Interviewer: The target is glutaredoxin from Tybeckvirus, with this sequence: MNEKDKPFAIIYHTKNCQKCRQTARMLKIKTDLRLIDRANGDNSAIIDYMDSQGMLSAPLVRVYEDSQLVDEWNDFNISKIKETNKRYNYEMFK

The starting minibinder is: NPLDVSDDDLLEFQRTINRMSARGLNDTISEIDEAAKDPERLRALLAKVNPSPSQARAADVMFRVFLLLELQQ

Backbone model:
């Protein structure tokens, strides 16, 4: 139970977001998809954070290792996806 | 191997995805999901949505990336 967790990503996404879906497909570590919706008011802390950082486009991706946030980006970012997969010994296409 | 995708190809894929409208991308991907198991249908679909010669590389890169993603599912 106190075993070190494998790395994982949380992907905060909007409804019908193909950039979010493709990010999830291309990341080879475990992913957890969490819907954000400005109209609903849920997840306002994440939305406020994205606004405060000038992150105008979903997804917001957060990578965790041993319960620590070790990387984060927003929008569709191939370099970050490739870097993350390589860091944990995955290839994006295999 | 025709399915090899270079770093330059991945950058072109990113540019193509980011320049499409959200509705256009969503409509295109919905059709691709149904076609993805048949390389000839996928190629025909992508040629239809990228008809100009100036978009030929973009269509080819999208074809190769989506086919690779489907084969890994």
């Amino acid at each position: 139970m106190n075993e070190k967790d494998k790395p994982f990503a949380i992907i905060y996404h909007t409804k019908n977001c193909q950039k979010c879906r493709q990010t999830a497909r291309m990341l080879k570590i475990k992913t957890d998809l969490r819907l954000i919706d400005r109209a609903n008011g849920d997840n306002s802390a994440i939305i406020d954070y994205m606004d405060s950082q000038g992150m105008l486009s979903a997804p917001l991706v957060r990578v965790y290792e041993d319960s620590q946030l070790v990387d984060e980006w927003n929008d569709f970012n191939i370099s970050k996806i490739k870097e993350t997969n390589k860091r944990y010994n995955y290839e994006m296409f295999k | 191997n025709p399915l090899d995708v270079s770093d330059d190809d991945l950058l072109e894929f990113q540019r193509t995805i980011n320049r499409m409208s959200a509705r256009g991308l969503n409509d295109t991907i919905s059709e691709i999901d149904e076609a993805a198991k048949d390389p000839e249908r996928l190629r025909a679909l992508l040629a239809k949505v990228n008809p100009s010669p100036s978009q030929a590389r973009a269509a080819d890169v999208m074809f190769r990336v989506f086919l690779l993603l489907e084969l890994q599912q």

Designer: Every structure and outcome here is a computer prediction, and none is a laboratory measurement.

Interviewer: What do the binder replacements Leu10Met, Leu69Arg and Gln73Arg do?

Designer: Computed binding goes down sharply, and the binder has no reliable placement. Originally Leu10 rests against target Ile78 and Phe93, Leu69 against target Arg25, Met26 and Phe93, and Gln73 grazes Arg25. That arginine may repel the new ones, but the effects cannot be separated.

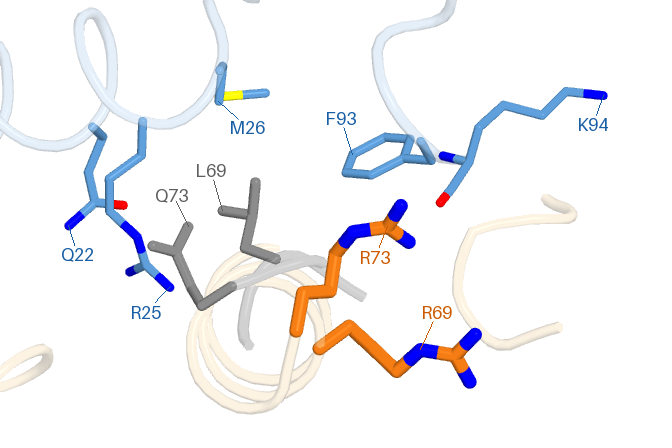
Leu69Arg and Gln73Arg overlaid on the earlier pose near target Arg25 and Phe93, with old side chains gray, new ones orange and target residues blue. Dashes in these pictures mark polar contacts in a single prediction; only those that persist from model to model count as bonds in the text.

Interviewer: What about Gln14His, Asp33Thr and Leu68Gln?

Designer: A large predicted loss, with uncertain docking. Gln14 hydrogen-bonds to the backbone of target Ile78, Asp33 forms a salt bridge with target Arg21, and Leu68 covers target Phe93. Disturbing any of these could be responsible.

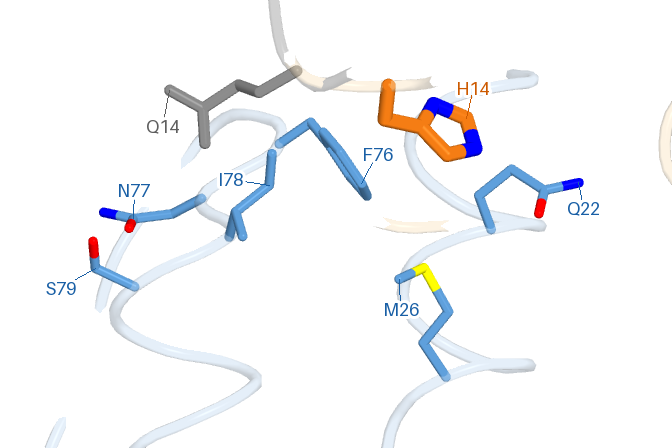
Gln14His beside target Phe76, Asn77 and Ile78.

Interviewer: And Asn18Thr alone, in helix 1?

Designer: The calculation strongly disfavors it and finds no convincing pose. Binder Asn18 only brushes target Lys19, Asp75 and Phe76, so its contacts do not explain this.

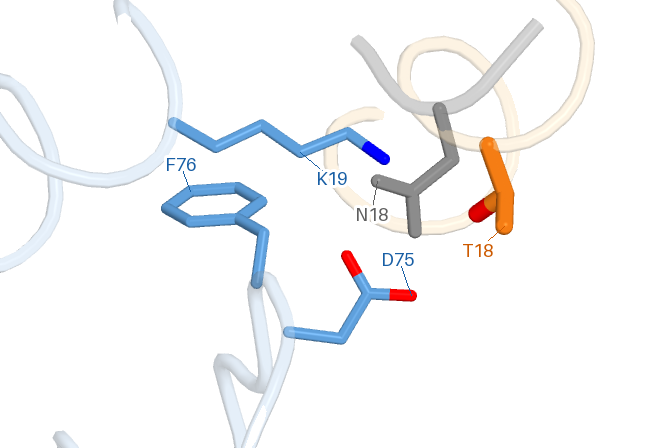
Asn18Thr overlaid on the earlier pose near target Lys19, Asp75 and Phe76.

Interviewer: How do Leu10Ile, Leu69Met and Gln72Phe fare?

Designer: The modelled interaction gets much weaker, leaving the placement unclear. The original residues all touch target Phe93, and Gln72 hydrogen-bonds to the backbone of target Lys94. The replacements are all hydrophobic, so that property alone seems insufficient.

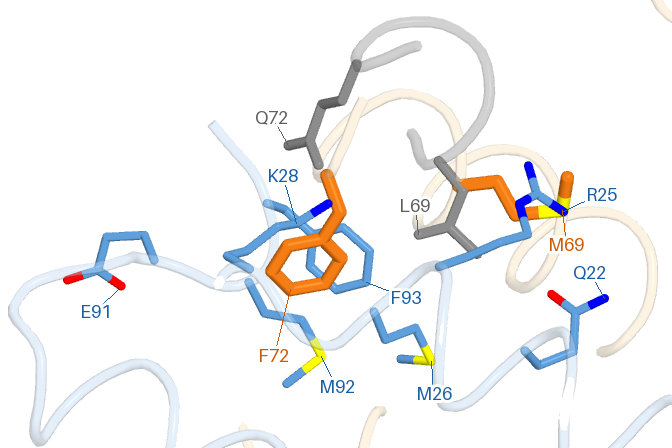
Gln72Phe and Leu69Met overlaid on the earlier pose near target Met26 and Phe93.

Interviewer: What does Ile17Val do in helix 1?

Designer: It is predicted to be harmless. The shorter valine keeps target Phe76 but lets go of Lys19, while binder Leu10 picks up target Met92. Without a gain, the starting design remains the reference, the best so far on which each round builds.

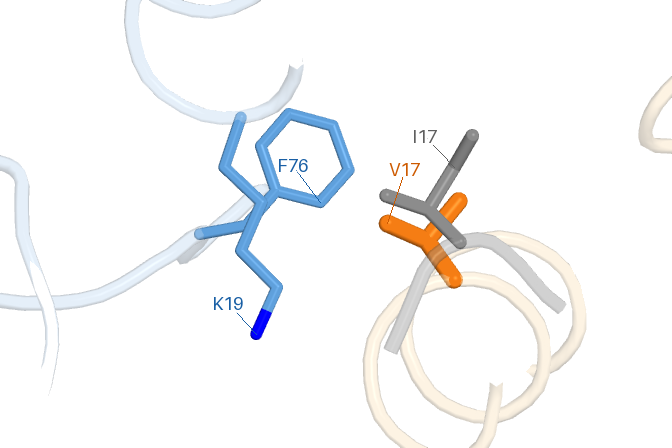
Ile17Val beside target Lys19 and Phe76.

Interviewer: And Ser21Val, a turn further along?

Designer: A large predicted gain, and this becomes the reference. Serine has no lasting target contact, whereas valine leans on target Lys19, probably suiting the lysine's hydrocarbon stem. Binder Asn26 gains hydrogen bonds with target Asn16 and Gln18, and Ser30 with Gln18. Binder Leu25 leaves Gln18, and Glu70 loses its salt bridge to target Arg25.

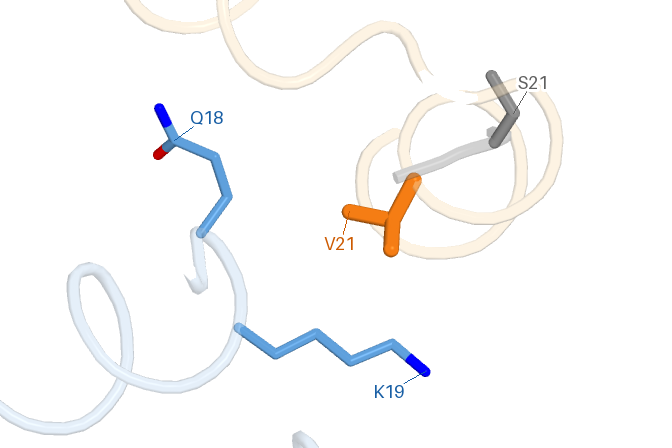
Ser21Val beside target Gln18 and Lys19.

Interviewer: With Val21 in place, what about Val65Thr in helix 4?

Designer: Computed binding drops steeply. Valine touches target Phe93, and threonine holds no stable contact. The shapes are similar, so the hydroxyl may be poorly suited to this nonpolar spot.

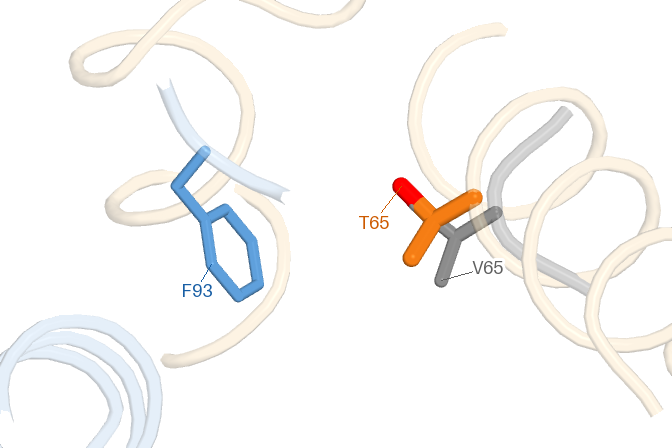
Val65Thr beside target Phe93.

Interviewer: What comes of Leu10Tyr, Ser30Asn and Leu69Ala?

Designer: They are predicted to be very harmful. Tyr10 keeps target Ile78 but trades Met92 and Phe93 for Met26. Ala69 loses target Met26 and Phe93 and scarcely reaches Arg25. Asn30 retains the hydrogen bond to target Gln18, so uncovering Phe93 is a plausible cause.

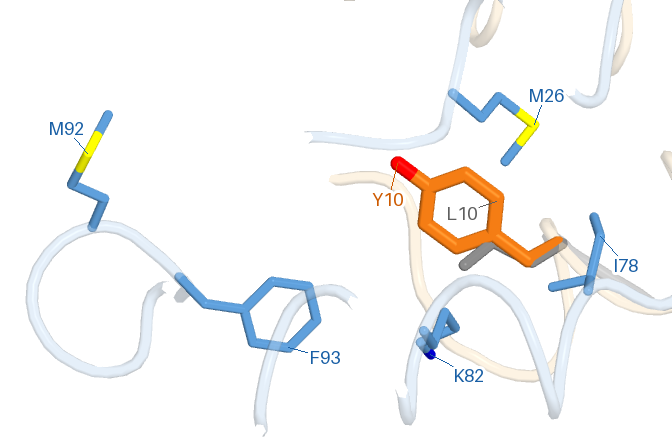
Leu10Tyr among target Met26, Ile78, Met92 and Phe93.

Interviewer: And Leu10Phe, Val21Ala and Asp33Tyr?

Designer: The modelled interaction weakens greatly. Phe10 meets target Met26 instead of Ile78, Met92 and Phe93, and binder Val5 and Val65 also leave Phe93. Ala21 still touches target Lys19. Tyr33 lies against target Arg25 but lacks the charge for aspartate's salt bridges to Arg21 and Arg25. The blame may be shared.

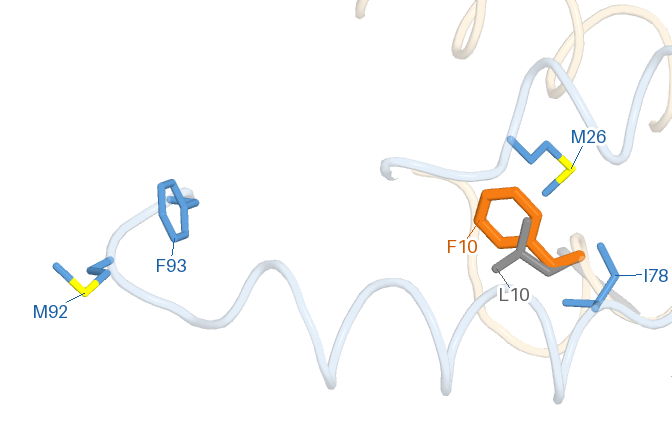
Leu10Phe among target Met26, Ile78, Met92 and Phe93.

Interviewer: What does Asn18Thr do on the current reference?

Designer: Computed binding holds about level, so it is not kept. Thr18 settles against target Lys19, but binder Asn26 loses its bond to target Asn16, and binder Lys37 nears the like-charged target Arg25. The contrast with the earlier round suggests that Val21 makes this replacement tolerable.

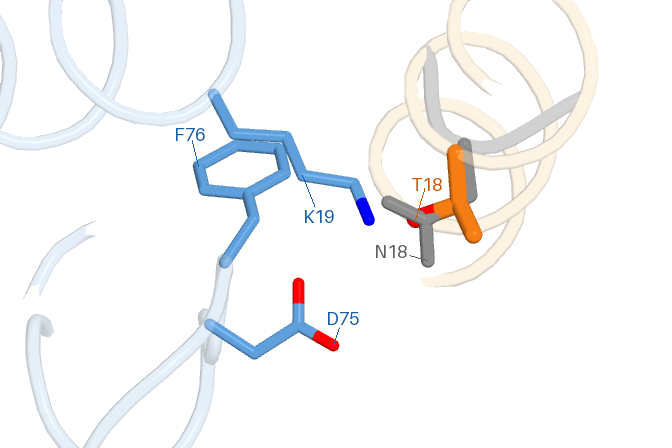
Asn18Thr beside target Lys19, Asp75 and Phe76.

Interviewer: How about Phe13Asn in helix 1?

Designer: It is heavily disfavored by the calculation, with no dependable pose. The ring of Phe13 lies against target Met26 and Phe76, a nonpolar surface that a small polar amide probably cannot cover.

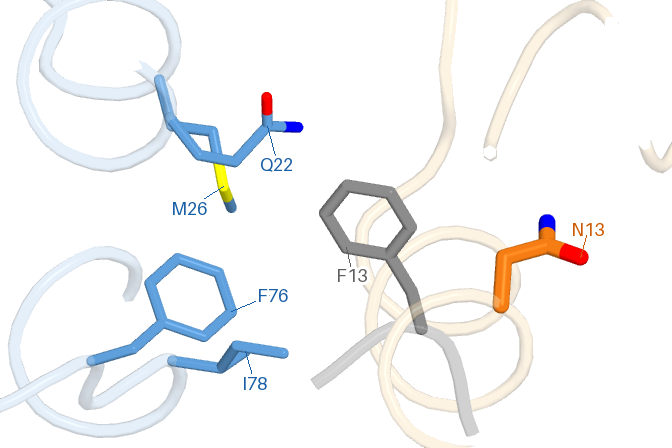
Phe13Asn beside target Met26 and Phe76.

Interviewer: And Val21Gln, Ser30Gln and Val65Glu?

Designer: The predicted loss is large, and the docking unresolved. The valines that meet target Lys19 and Phe93 become polar and charged respectively, while the serine bonded to target Gln18 gives way to a longer residue. Each could contribute.

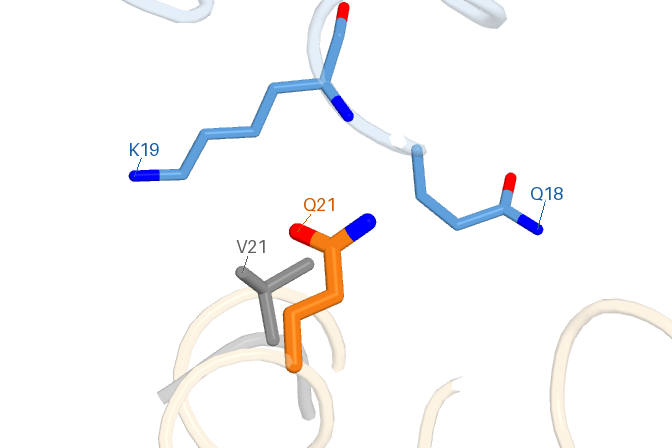
Val21Gln overlaid on the earlier pose near target Gln18 and Lys19.

Interviewer: What happens with Gln72Tyr, at the end of helix 4?

Designer: The modelled interaction is essentially unchanged, and Gln72 stays. Tyrosine still touches target Phe93 and Lys94, and a hydrogen bond from its backbone to target Lys28 replaces the one to Lys94. Binder Val65 slips off Phe93, so losing that contact may not fully explain Val65Thr.

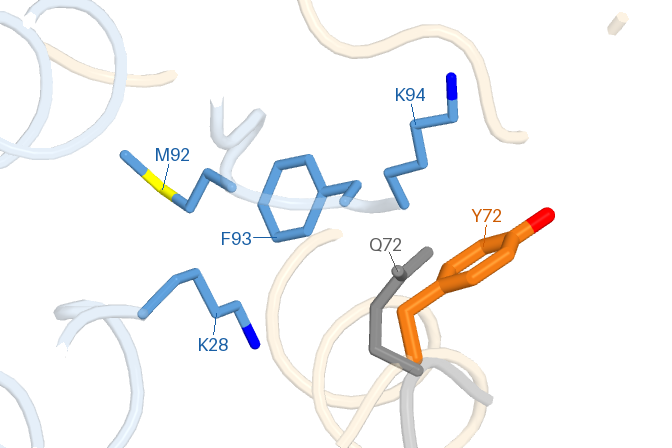
Gln72Tyr beside target Lys28, Phe93 and Lys94.

Interviewer: And Asn26Tyr in helix 2?

Designer: Computed binding falls a long way. Asn26 hydrogen-bonds to the backbone of target Asn16, and both bonds with and rests against target Gln18. Tyrosine keeps none of this, perhaps because its ring is too bulky for that close polar fit.

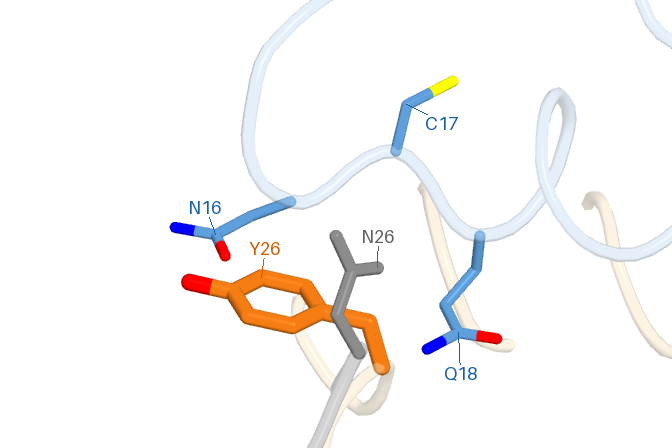
Asn26Tyr beside target Asn16, Cys17 and Gln18.

Interviewer: What about Ile17Ala, Ile29Ser and Phe66Tyr?

Designer: Together they are predicted to do considerable harm, and no trustworthy pose emerges. The original residues touch target Phe76, Gln18 and Gln22 respectively. Shrinking the isoleucines probably removes useful packing, though the tyrosine may also matter.

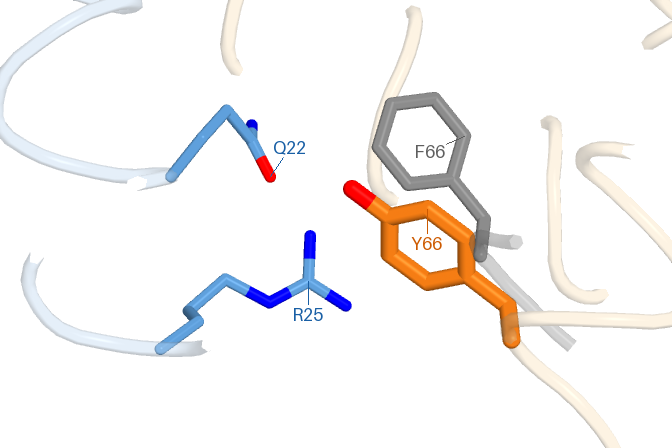
Phe66Tyr overlaid on the earlier pose near target Gln22 and Arg25.

Interviewer: How do Asn50Leu, Leu69Phe and Leu71Glu fare?

Designer: Computed binding goes up, and all three enter the reference. Phe69 meets target Arg25, Met26 and Phe93 as leucine does, while binder Phe66 leaves target Gln22. Binder positions 50, in a loop, and 71, in helix 4, have no persistent target contact before or after. The larger ring may fill its site better, but this round does not isolate it.

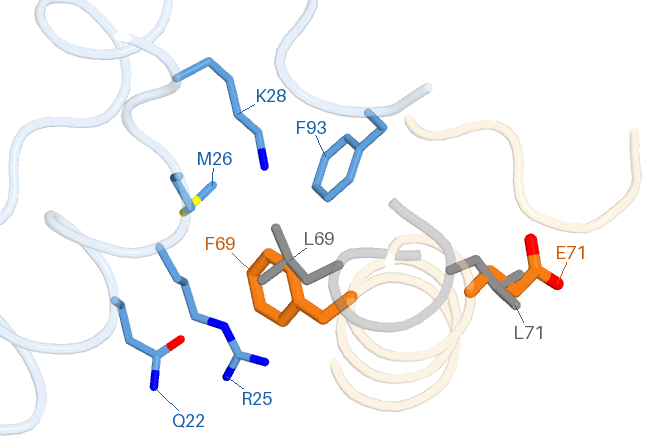
Leu69Phe and Leu71Glu with target Arg25, Met26 and Phe93.

Interviewer: And Phe13Tyr, Val21Gln and Ser30His?

Designer: The calculation strongly disfavors them and cannot place the binder with confidence. They add a hydroxyl near target Met26 and Phe76, remove the valine against target Lys19, and put a ring where serine bonds to target Gln18. Added polarity or crowding could explain it.

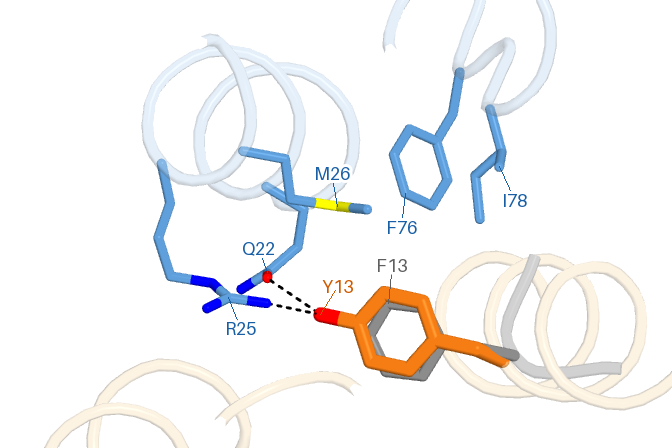
Phe13Tyr beside target Gln22, Met26 and Phe76.

Interviewer: What does Gln72Tyr do on this reference?

Designer: It is predicted to be neutral and is not kept. Tyrosine retains target Phe93 but gives up glutamine's contact with Lys94 and its hydrogen bonds to Lys28 and the Met92 backbone. Those bonds appear dispensable here.

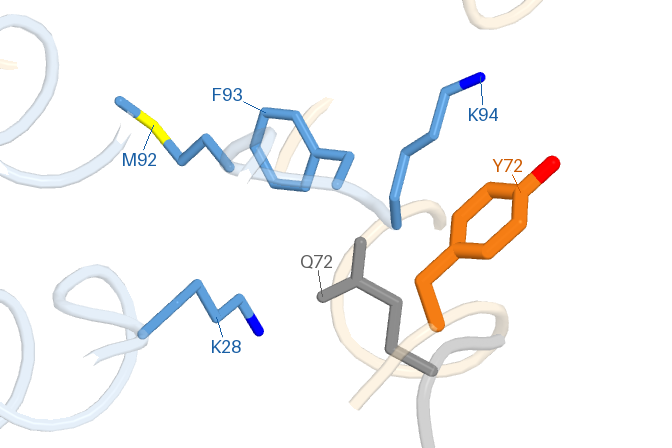
Gln72Tyr beside target Lys28, Met92, Phe93 and Lys94.

Interviewer: Which design is best overall?

Designer: The one carrying Ser21Val, Asn50Leu, Leu69Phe and Leu71Glu, a large predicted gain over the start, with a confidently modelled interface: NPLDVSDDDLLEFQRTINRMVARGLNDTISEIDEAAKDPERLRALLAKVLPSPSQARAADVMFRVFLLFEEQQ

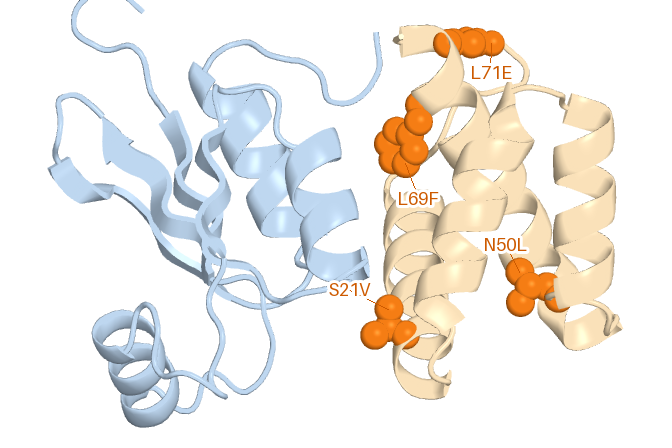
The final complex, with the target pale blue, the binder pale orange and side chains that differ from the start as orange spheres.

Interviewer: What does this target want from a binder?

Designer: The predictions favor hydrophobic cover over target Met26, Phe76, Ile78 and Phe93, supplied by binder Leu10, Phe13 and Ile17 in helix 1 and Val65, Leu68 and Phe69 in helix 4. A compact nonpolar valine at binder position 21, against target Lys19, gives the clearest individual gain.

Around that core they favor polar partners: binder Gln14 for the target's Ile78 backbone, the small Asn26 and Ser30 for target Gln18, and acidic residues for the positive charges, with Asp7 facing target Lys82 and Asp33 facing target Arg21 and Arg25.

They tolerate valine at binder position 17 and tyrosine at 72, but argue against polar residues at 13 or 65 and a bulky ring at 26. Aromatics at 10, and alanine or arginine at 69, also look risky, though that evidence comes only from combined replacements.